# Side-chain swaps in a minibinder against a Ruminococcus stage 0 sporulation protein A homolog

The starting design is a 66-residue minibinder that lays its β-sheet across helices and loops of the target, a stage 0 sporulation protein A homolog from Ruminococcus.

Starting binder: MNKYEKKAMEIILKLDGEYKLISADVYIPPKGGKRFERFLFQSVDGKDLVNIQIDVDTNDIIIRIL

Target, possibly one domain of the full protein: MSRILVVDDDSMAVRMIGFILKKSGHDCLSASSGAQGMALLKSENPDLMLLDVEMPGENGFEVLEALRRESGISDAKVCLMSGTVTDDLRERAEKLGTVGFISKPVSAQELMQVLSRTEI

This is the structural model for those sequences.
């Protein structure tokens, strides 16, 4: 059983992802903003962060860049989620050391593949 | 009940089992300029979730059993 942090302002998306994770035997935390997500990353030390790229007023890539520079959480395992996934965005995600980059709406199959690769 | 909710109810009745509507909203993707009516149903035994999304411009339907 692992603890997974979901950072997404879309409450229906969080509910769907939470359902998939709980059926798979994982504990789920949620944050509705990058700032809340980074705070929970520090205080709860989850095994994986699922980070939405497109949040109002925020870019998940910028959140990821900030956490990579912060001592104590710079090695956090992060999978990005986006409604748009292009080759350019995948390349950018790879340079920042993500464990995955998945399309929204998130499928159980795609999420389970990320968890398997992350040894969770 | 608007026309999108009626359509979602018609779809869910064709699935095996009994479902209750647990959430409904309007979703506008950040870049798409598209507009969806979204409906989240849960089976009465609590074991299944079904998401039904209807594009309000094209009437295209996405069904996702979770």
């Amino acid at each position: 059983m692992s603890r997974i942090l979901v950072v997404d302002d879309d409450s229906m998306a969080v509910r769907m992802i939470g359902f998939i994770l709980k059926k798979s035997g994982h504990d789920c935390l949620s944050a509705s903003s990058g700032a809340q997500g980074m705070a929970l990353l520090k205080s709860e030390n989850p095994d994986l962060m699922l980070l939405d790229v497109e949040m109002p007023g925020e870019n998940g890539f910028e959140v990821l860049e900030a956490l990579r520079r912060e001592s104590g959480i710079s090695d956090a395992k992060v999978c990005l989620m986006s409604g748009t996934v292009t080759d350019d965005l995948r390349e950018r995600a790879e340079k920042l050391g993500t464990v995955g980059f998945i399309s929204k709406p998130v499928s159980a199959q795609e999420l389970m593949q990320v968890l398997s690769r992350t040894e969770i | 009940m608007n026309k999108y909710e009626k359509k979602a109810m018609e779809i869910i009745l064709k699935l095996d089992g009994e479902y209750k509507l647990i959430s409904a909203d309007v979703y506008i993707p950040p870049k798409g300029g598209k507009r969806f009516e979204r409906f989240l149903f849960q089976s009465v035994d609590g074991k299944d979730l079904v998401n039904i999304q209807i594009d309000v411009d094209t009437n295209d339907i996405i069904i996702r059993i979770l």

The binder's Leu40, Leu49, Asn51 and Leu66 cover a largely hydrophobic helical patch formed by target Met12, Arg15, Met16 and Phe19. Binder Arg38 lies against target Met12 and forms a salt bridge with target Asp10, which also has the like-charged binder Asp25 nearby. Along the target's loops, binder Pro30 rests on target Glu54 and binder Arg64 on target Pro105.

All structures and binding outcomes here are computer predictions, not measurements.

## Lys31Leu

I'd call Lys31Leu about neutral for predicted binding. The lysine, in a binder loop, has no steady partner, and the leucine only grazes target Thr84. Little interface is gained or lost, and the starting design remains the best design so far.

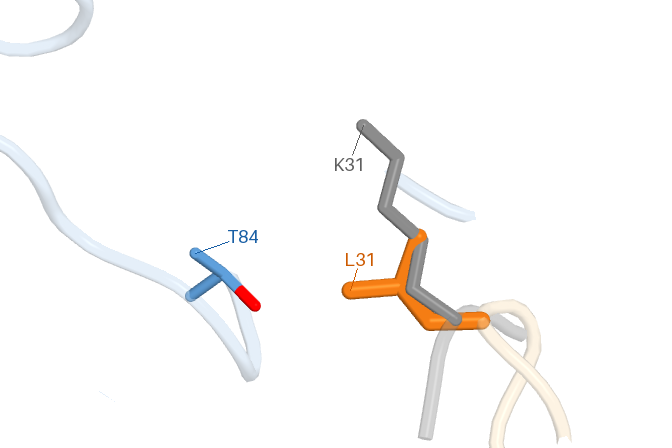
Lys31Leu beside target Thr84, with the old side chain gray, the new one orange and target residues blue. These views use one predicted model apiece and draw its polar contacts as dashes; some don't hold up in repeat predictions, and the text doesn't count them.

## Ile22Tyr + Leu66Trp

Versus the best design so far, Ile22Tyr + Leu66Trp is predicted to bind worse. Ile22, on the binder's first strand, brushes target Arg15, while the C-terminal Leu66 sits on target Met16 and Phe19. The variant cannot be placed reliably, so its contacts are unknown. The rings may be too bulky at either site, and neither swap is kept.

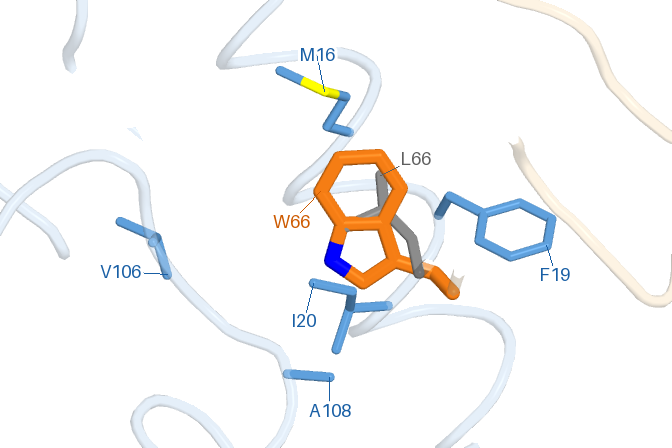
Leu66Trp with target Met16, Phe19, Ile20, Val106 and Ala108.

## Asp25Thr + Leu40Glu

Modelled binding after Asp25Thr + Leu40Glu is far weaker. No dependable binding geometry emerges. Removing the binder's negative charge near target Asp10 should ease repulsion, so suspicion falls on Leu40Glu. It puts a carboxylate on the second strand where leucine covered target Met12, Arg15 and Met16, and burying charge against methionines is usually costly. The effects are not separated, and both swaps are dropped.

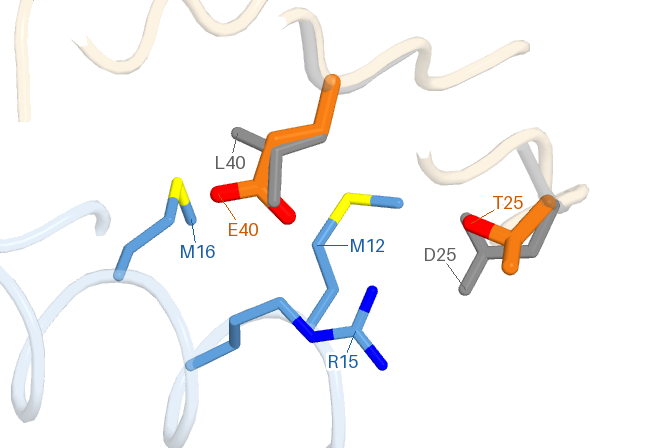
Asp25Thr + Leu40Glu laid onto the earlier design's pose, with target Met12, Arg15 and Met16.

## Pro29Tyr

The prediction for Pro29Tyr suggests far better binding. Proline at this first-strand position makes no steady contact, whereas tyrosine lies against target Gly83, whose lack of a side chain lets a ring approach the backbone.

Other binder residues engage too: Tyr27 meets target Asp10, and Gln53 and Ile62 meet target Pro105. The swap may therefore help seat the whole sheet. This variant becomes the best design so far.

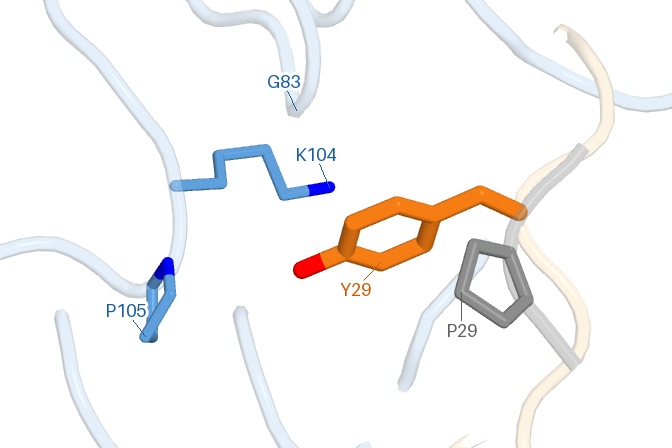
Pro29Tyr with target Gly83, Lys104 and Pro105.

## Tyr29Lys

Tyr29Lys counts as a loss for predicted binding. Lysine finds no steady partner in place of target Gly83, and the contacts gained by binder Tyr27, Gln53 and Ile62 disappear, although binder Leu49 now reaches target Met16. Simply removing proline seems insufficient, and a broad ring apparently offers something a flexible, charged chain does not. Tyr29 stays.

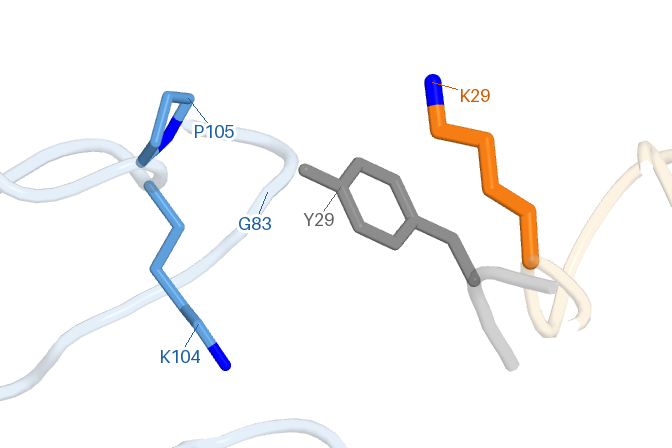
Tyr29Lys with target Gly83, Lys104 and Pro105.

## Tyr27Lys + Lys31Leu

Compared with the best design so far, Tyr27Lys + Lys31Leu is predicted to bind far better. On the first strand, Lys27 forms a salt bridge with target Asp10, where tyrosine only leaned against it. Leu31 settles against target Glu54 and Thr84 and makes a backbone hydrogen bond to that glutamate. Binder Gly32 gains a backbone hydrogen bond to target Thr84, and binder Tyr29 reaches target Lys104.

Lys31Leu alone is neutral in the starting design, so its closer fit here may depend on Tyr29, Lys27 or both. Neither swap can take sole credit, and both are carried forward.

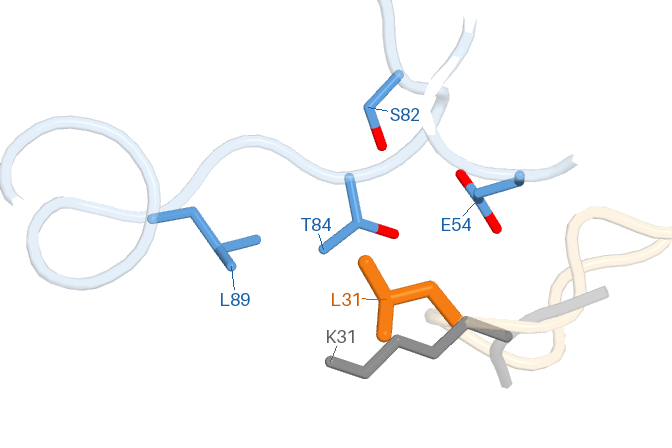
Lys31Leu with target Glu54, Ser82, Thr84 and Leu89.

## Ile62Leu + Leu66Val

Computed binding after Ile62Leu + Leu66Val is weaker. Position 62, on the fourth strand, touches target Pro105 with either side chain. In the best design so far, Leu66 covers target Met16, Phe19 and Ile20 and makes a backbone hydrogen bond to target Lys23. The shorter valine keeps the hydrophobic partners but loses that bond, which may contribute to the decline. Neither swap is kept.

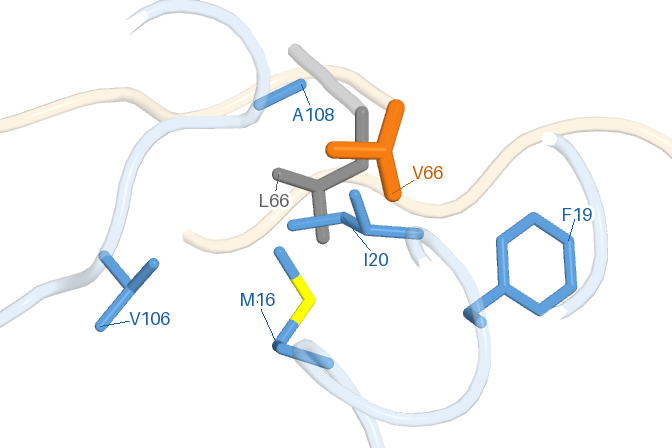
Leu66Val with target Met16, Phe19 and Ile20.

## Arg38Glu + Leu66Phe

Modelling Arg38Glu + Leu66Phe suggests far poorer binding. The variant has no trustworthy placement on the target. Arg38 had paired with target Asp10 and lain along target Met12, and glutamate would plausibly turn that salt bridge into repulsion. Phenylalanine also adds bulk where Leu66 met the helical patch, so the cause may be shared. Both swaps are dropped.

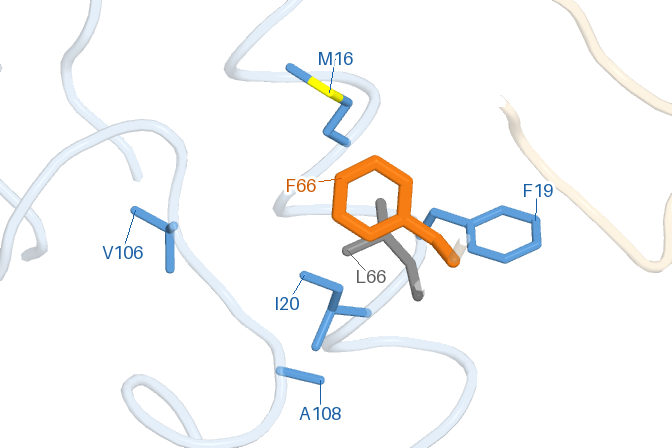
Leu66Phe with target Met16, Phe19 and Ile20.

## Ile63Phe + Leu66Phe

I'd call Ile63Phe + Leu66Phe a heavy loss for predicted binding. Position 63, on the fourth strand, has no steady target contact before or after, and Phe66 keeps the leucine's partners. Between them, however, binder Arg64 loses both its packing against target Pro105 and its hydrogen bond to that residue's backbone.

Either ring may shift the end of the strand. Binder Leu49 gains contact with target Met16, evidently without compensating, and the pair is discarded.

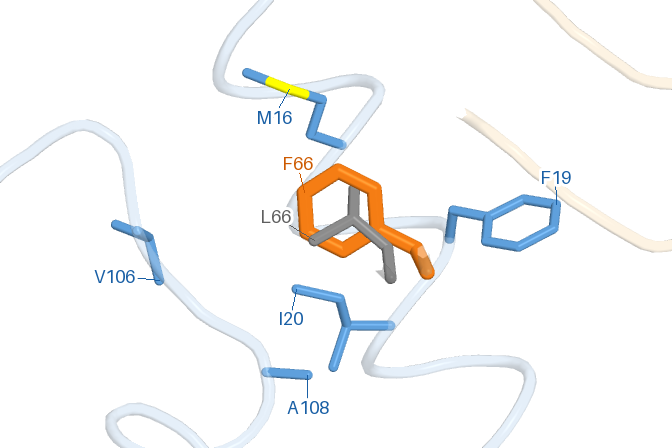
Leu66Phe with target Met16, Phe19, Ile20, Val106 and Ala108.

## Ile22Ser + Leu49Met

Against the best design so far, Ile22Ser + Leu49Met is expected to bind about equally well. Ser22 trades isoleucine's packing against target Arg15 for a hydrogen bond to it. On the third strand, Met49 keeps target Phe19 and also reaches that arginine. This edge may be tolerant, or the two effects may cancel. Neither swap is adopted.

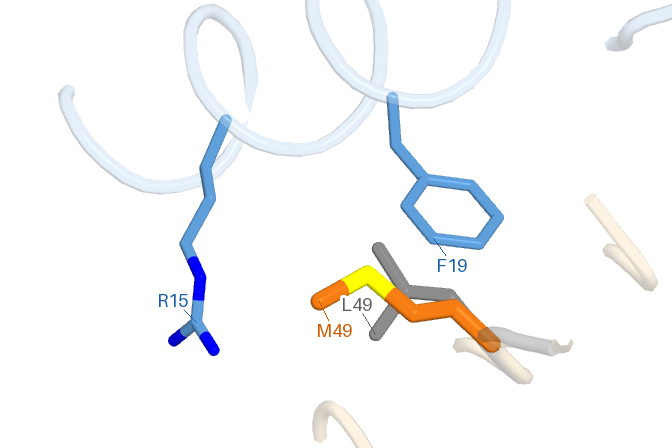
Leu49Met with target Arg15 and Phe19.

## Leu31Arg + Leu66Met

Predicted binding after Leu31Arg + Leu66Met is weaker. Met66 preserves the terminal contacts, but Arg31 lets go of target Glu54 and only skims target Thr84. Binder Gly32 loses its hydrogen bond to that threonine, and binder Tyr29 parts from target Lys104. These changes point to a loosened binder loop, though a cost from methionine is not excluded. Both leucines stay.

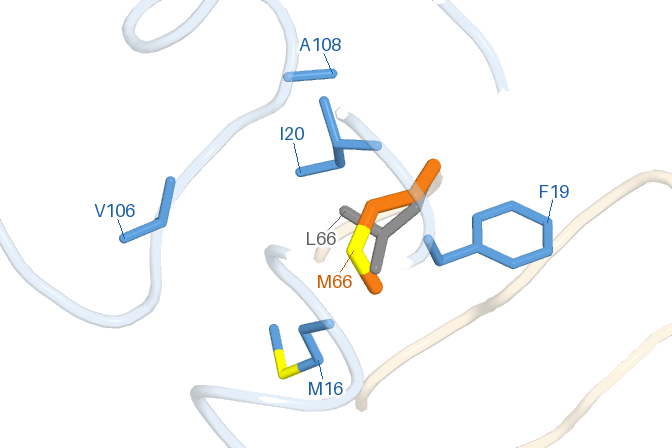
Leu66Met with target Met16, Phe19 and Ile20.

## Asp25Phe + Lys27Glu

The calculation for Asp25Phe + Lys27Glu suggests far poorer binding. The complex is too uncertain to read new contacts from. Phenylalanine removes an acid near target Asp10, but glutamate introduces another in place of that residue's lysine partner. Repulsion is a reasonable guess, as is crowding by the ring. Neither swap is kept.

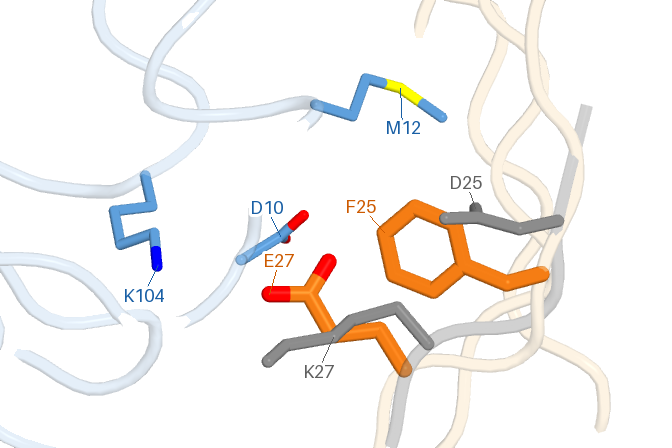
Asp25Phe + Lys27Glu with target Asp10, Met12 and Lys104.

## Ser23Tyr + Ala24Ile

Ser23Tyr + Ala24Ile rates as a loss for modelled binding. On the first strand, Tyr23 presses against target Met12 and Arg15, which serine only brushed, while Ile24 loses alanine's faint touch on that methionine.

Elsewhere, binder Tyr29, Gly32 and Leu40 lose their contacts with target Lys104, Thr84 and Met16, respectively. Added bulk at this edge may tilt the sheet away from its other partners. The pair is dropped.

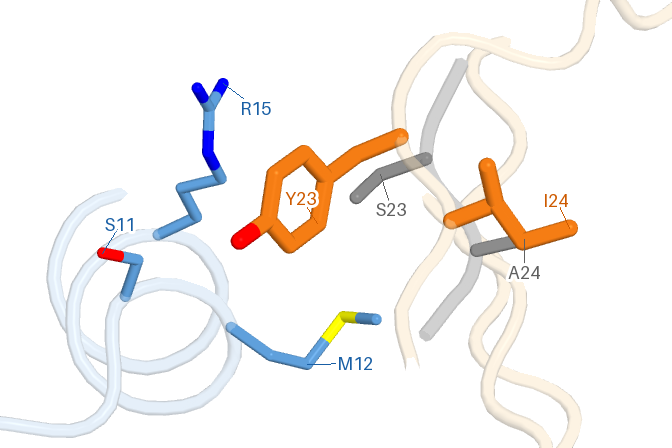
Ser23Tyr + Ala24Ile with target Ser11, Met12 and Arg15.

## Tyr29Ala

Versus the best design so far, Tyr29Ala is predicted to bind far worse. Alanine holds neither target Gly83 nor Lys104. The adjoining binder loop also loosens: Leu31 loses its packing and hydrogen bond with target Glu54, and Gly32 its bond to target Thr84. This single swap suggests that the tyrosine both contacts the target and positions the loop. Tyr29 is retained.

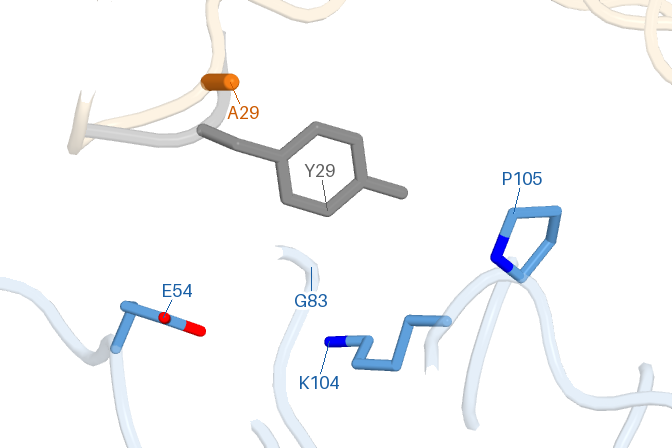
Tyr29Ala with target Glu54, Gly83, Lys104 and Pro105.

## Gly32Ser + Asp48Gln

Computed binding after Gly32Ser + Asp48Gln is stronger. The contacts do not explain why. Ser32 gives up glycine's backbone hydrogen bond and only grazes target Thr84. On the third strand, Gln48 exchanges a salt bridge with target Lys23 for a light touch on target Phe19.

Binder Lys27 also loses its salt bridge with target Asp10, and binder Tyr29 its contact with target Lys104. Both swaps are carried forward, with their separate contributions unknown.

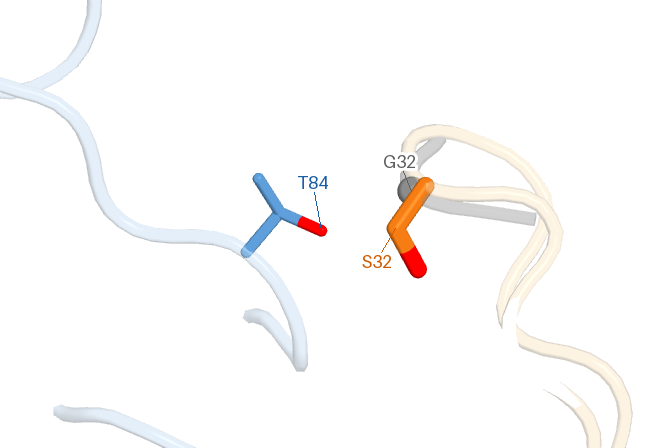
Gly32Ser with target Thr84.

## Lys47Asp + Arg64Asn

Modelling Lys47Asp + Arg64Asn suggests poorer binding. Binder loop position 47 keeps its backbone hydrogen bond to target Lys23 despite the charge reversal. Arg64 had stretched across target Met16, Pro105 and Ser107 and bonded to the proline's backbone, whereas the shorter asparagine scarcely reaches the methionine and proline.

That lost reach is the likelier cause, though it is not isolated. Binder Lys27 regains its salt bridge with target Asp10 but also nears the like-charged target Lys104. Neither swap is kept.

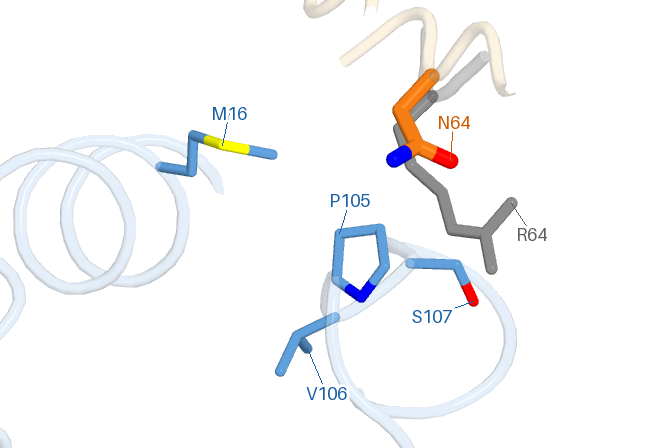
Arg64Asn with target Met16, Pro105, Val106 and Ser107.

## Tyr27Lys + Pro29Tyr + Lys31Leu + Gly32Ser + Asp48Gln

The best design overall carries these five swaps. It is predicted to bind far better than the start, and its interface is modelled with confidence.

Final binder: MNKYEKKAMEIILKLDGEYKLISADVKIYPLSGKRFERFLFQSVDGKQLVNIQIDVDTNDIIIRIL

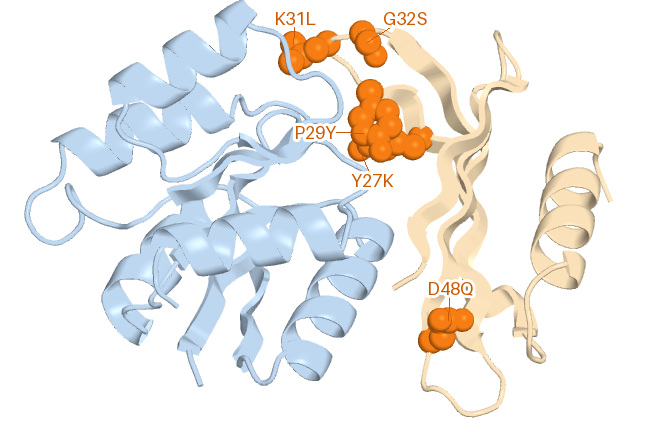
The whole final complex, with the target pale blue, the binder pale orange and side chains that differ from the start as orange spheres.

## What this target wants from a binder

The predictions most clearly favor tyrosine at binder position 29, against target Gly83, where proline, lysine and alanine all fare worse. With that ring present, they favor a loop carrying Pro30 and Leu31 against target Glu54, with the leucine also covering target Thr84. Binder Ser32 and Gln48 are favored as a pair, for unclear reasons.

Over the target's helical patch, the favored designs keep hydrophobic side chains at binder positions 40, 49 and 66, with leucine serving at each. Target Pro105 is met by binder Gln53, Ile62 and the long, hydrogen-bonding Arg64. Near target Asp10, positive charge appears preferred at binder positions 38 and 27, although only Arg38 keeps its salt bridge in the final model.

The predictions argue against acids at binder positions 27, 38 and 40, added bulk at 22–24 or 63, a short side chain at 64, and replacing Leu66. These cautions all come from paired swaps, so they are less certain than the preference for Tyr29.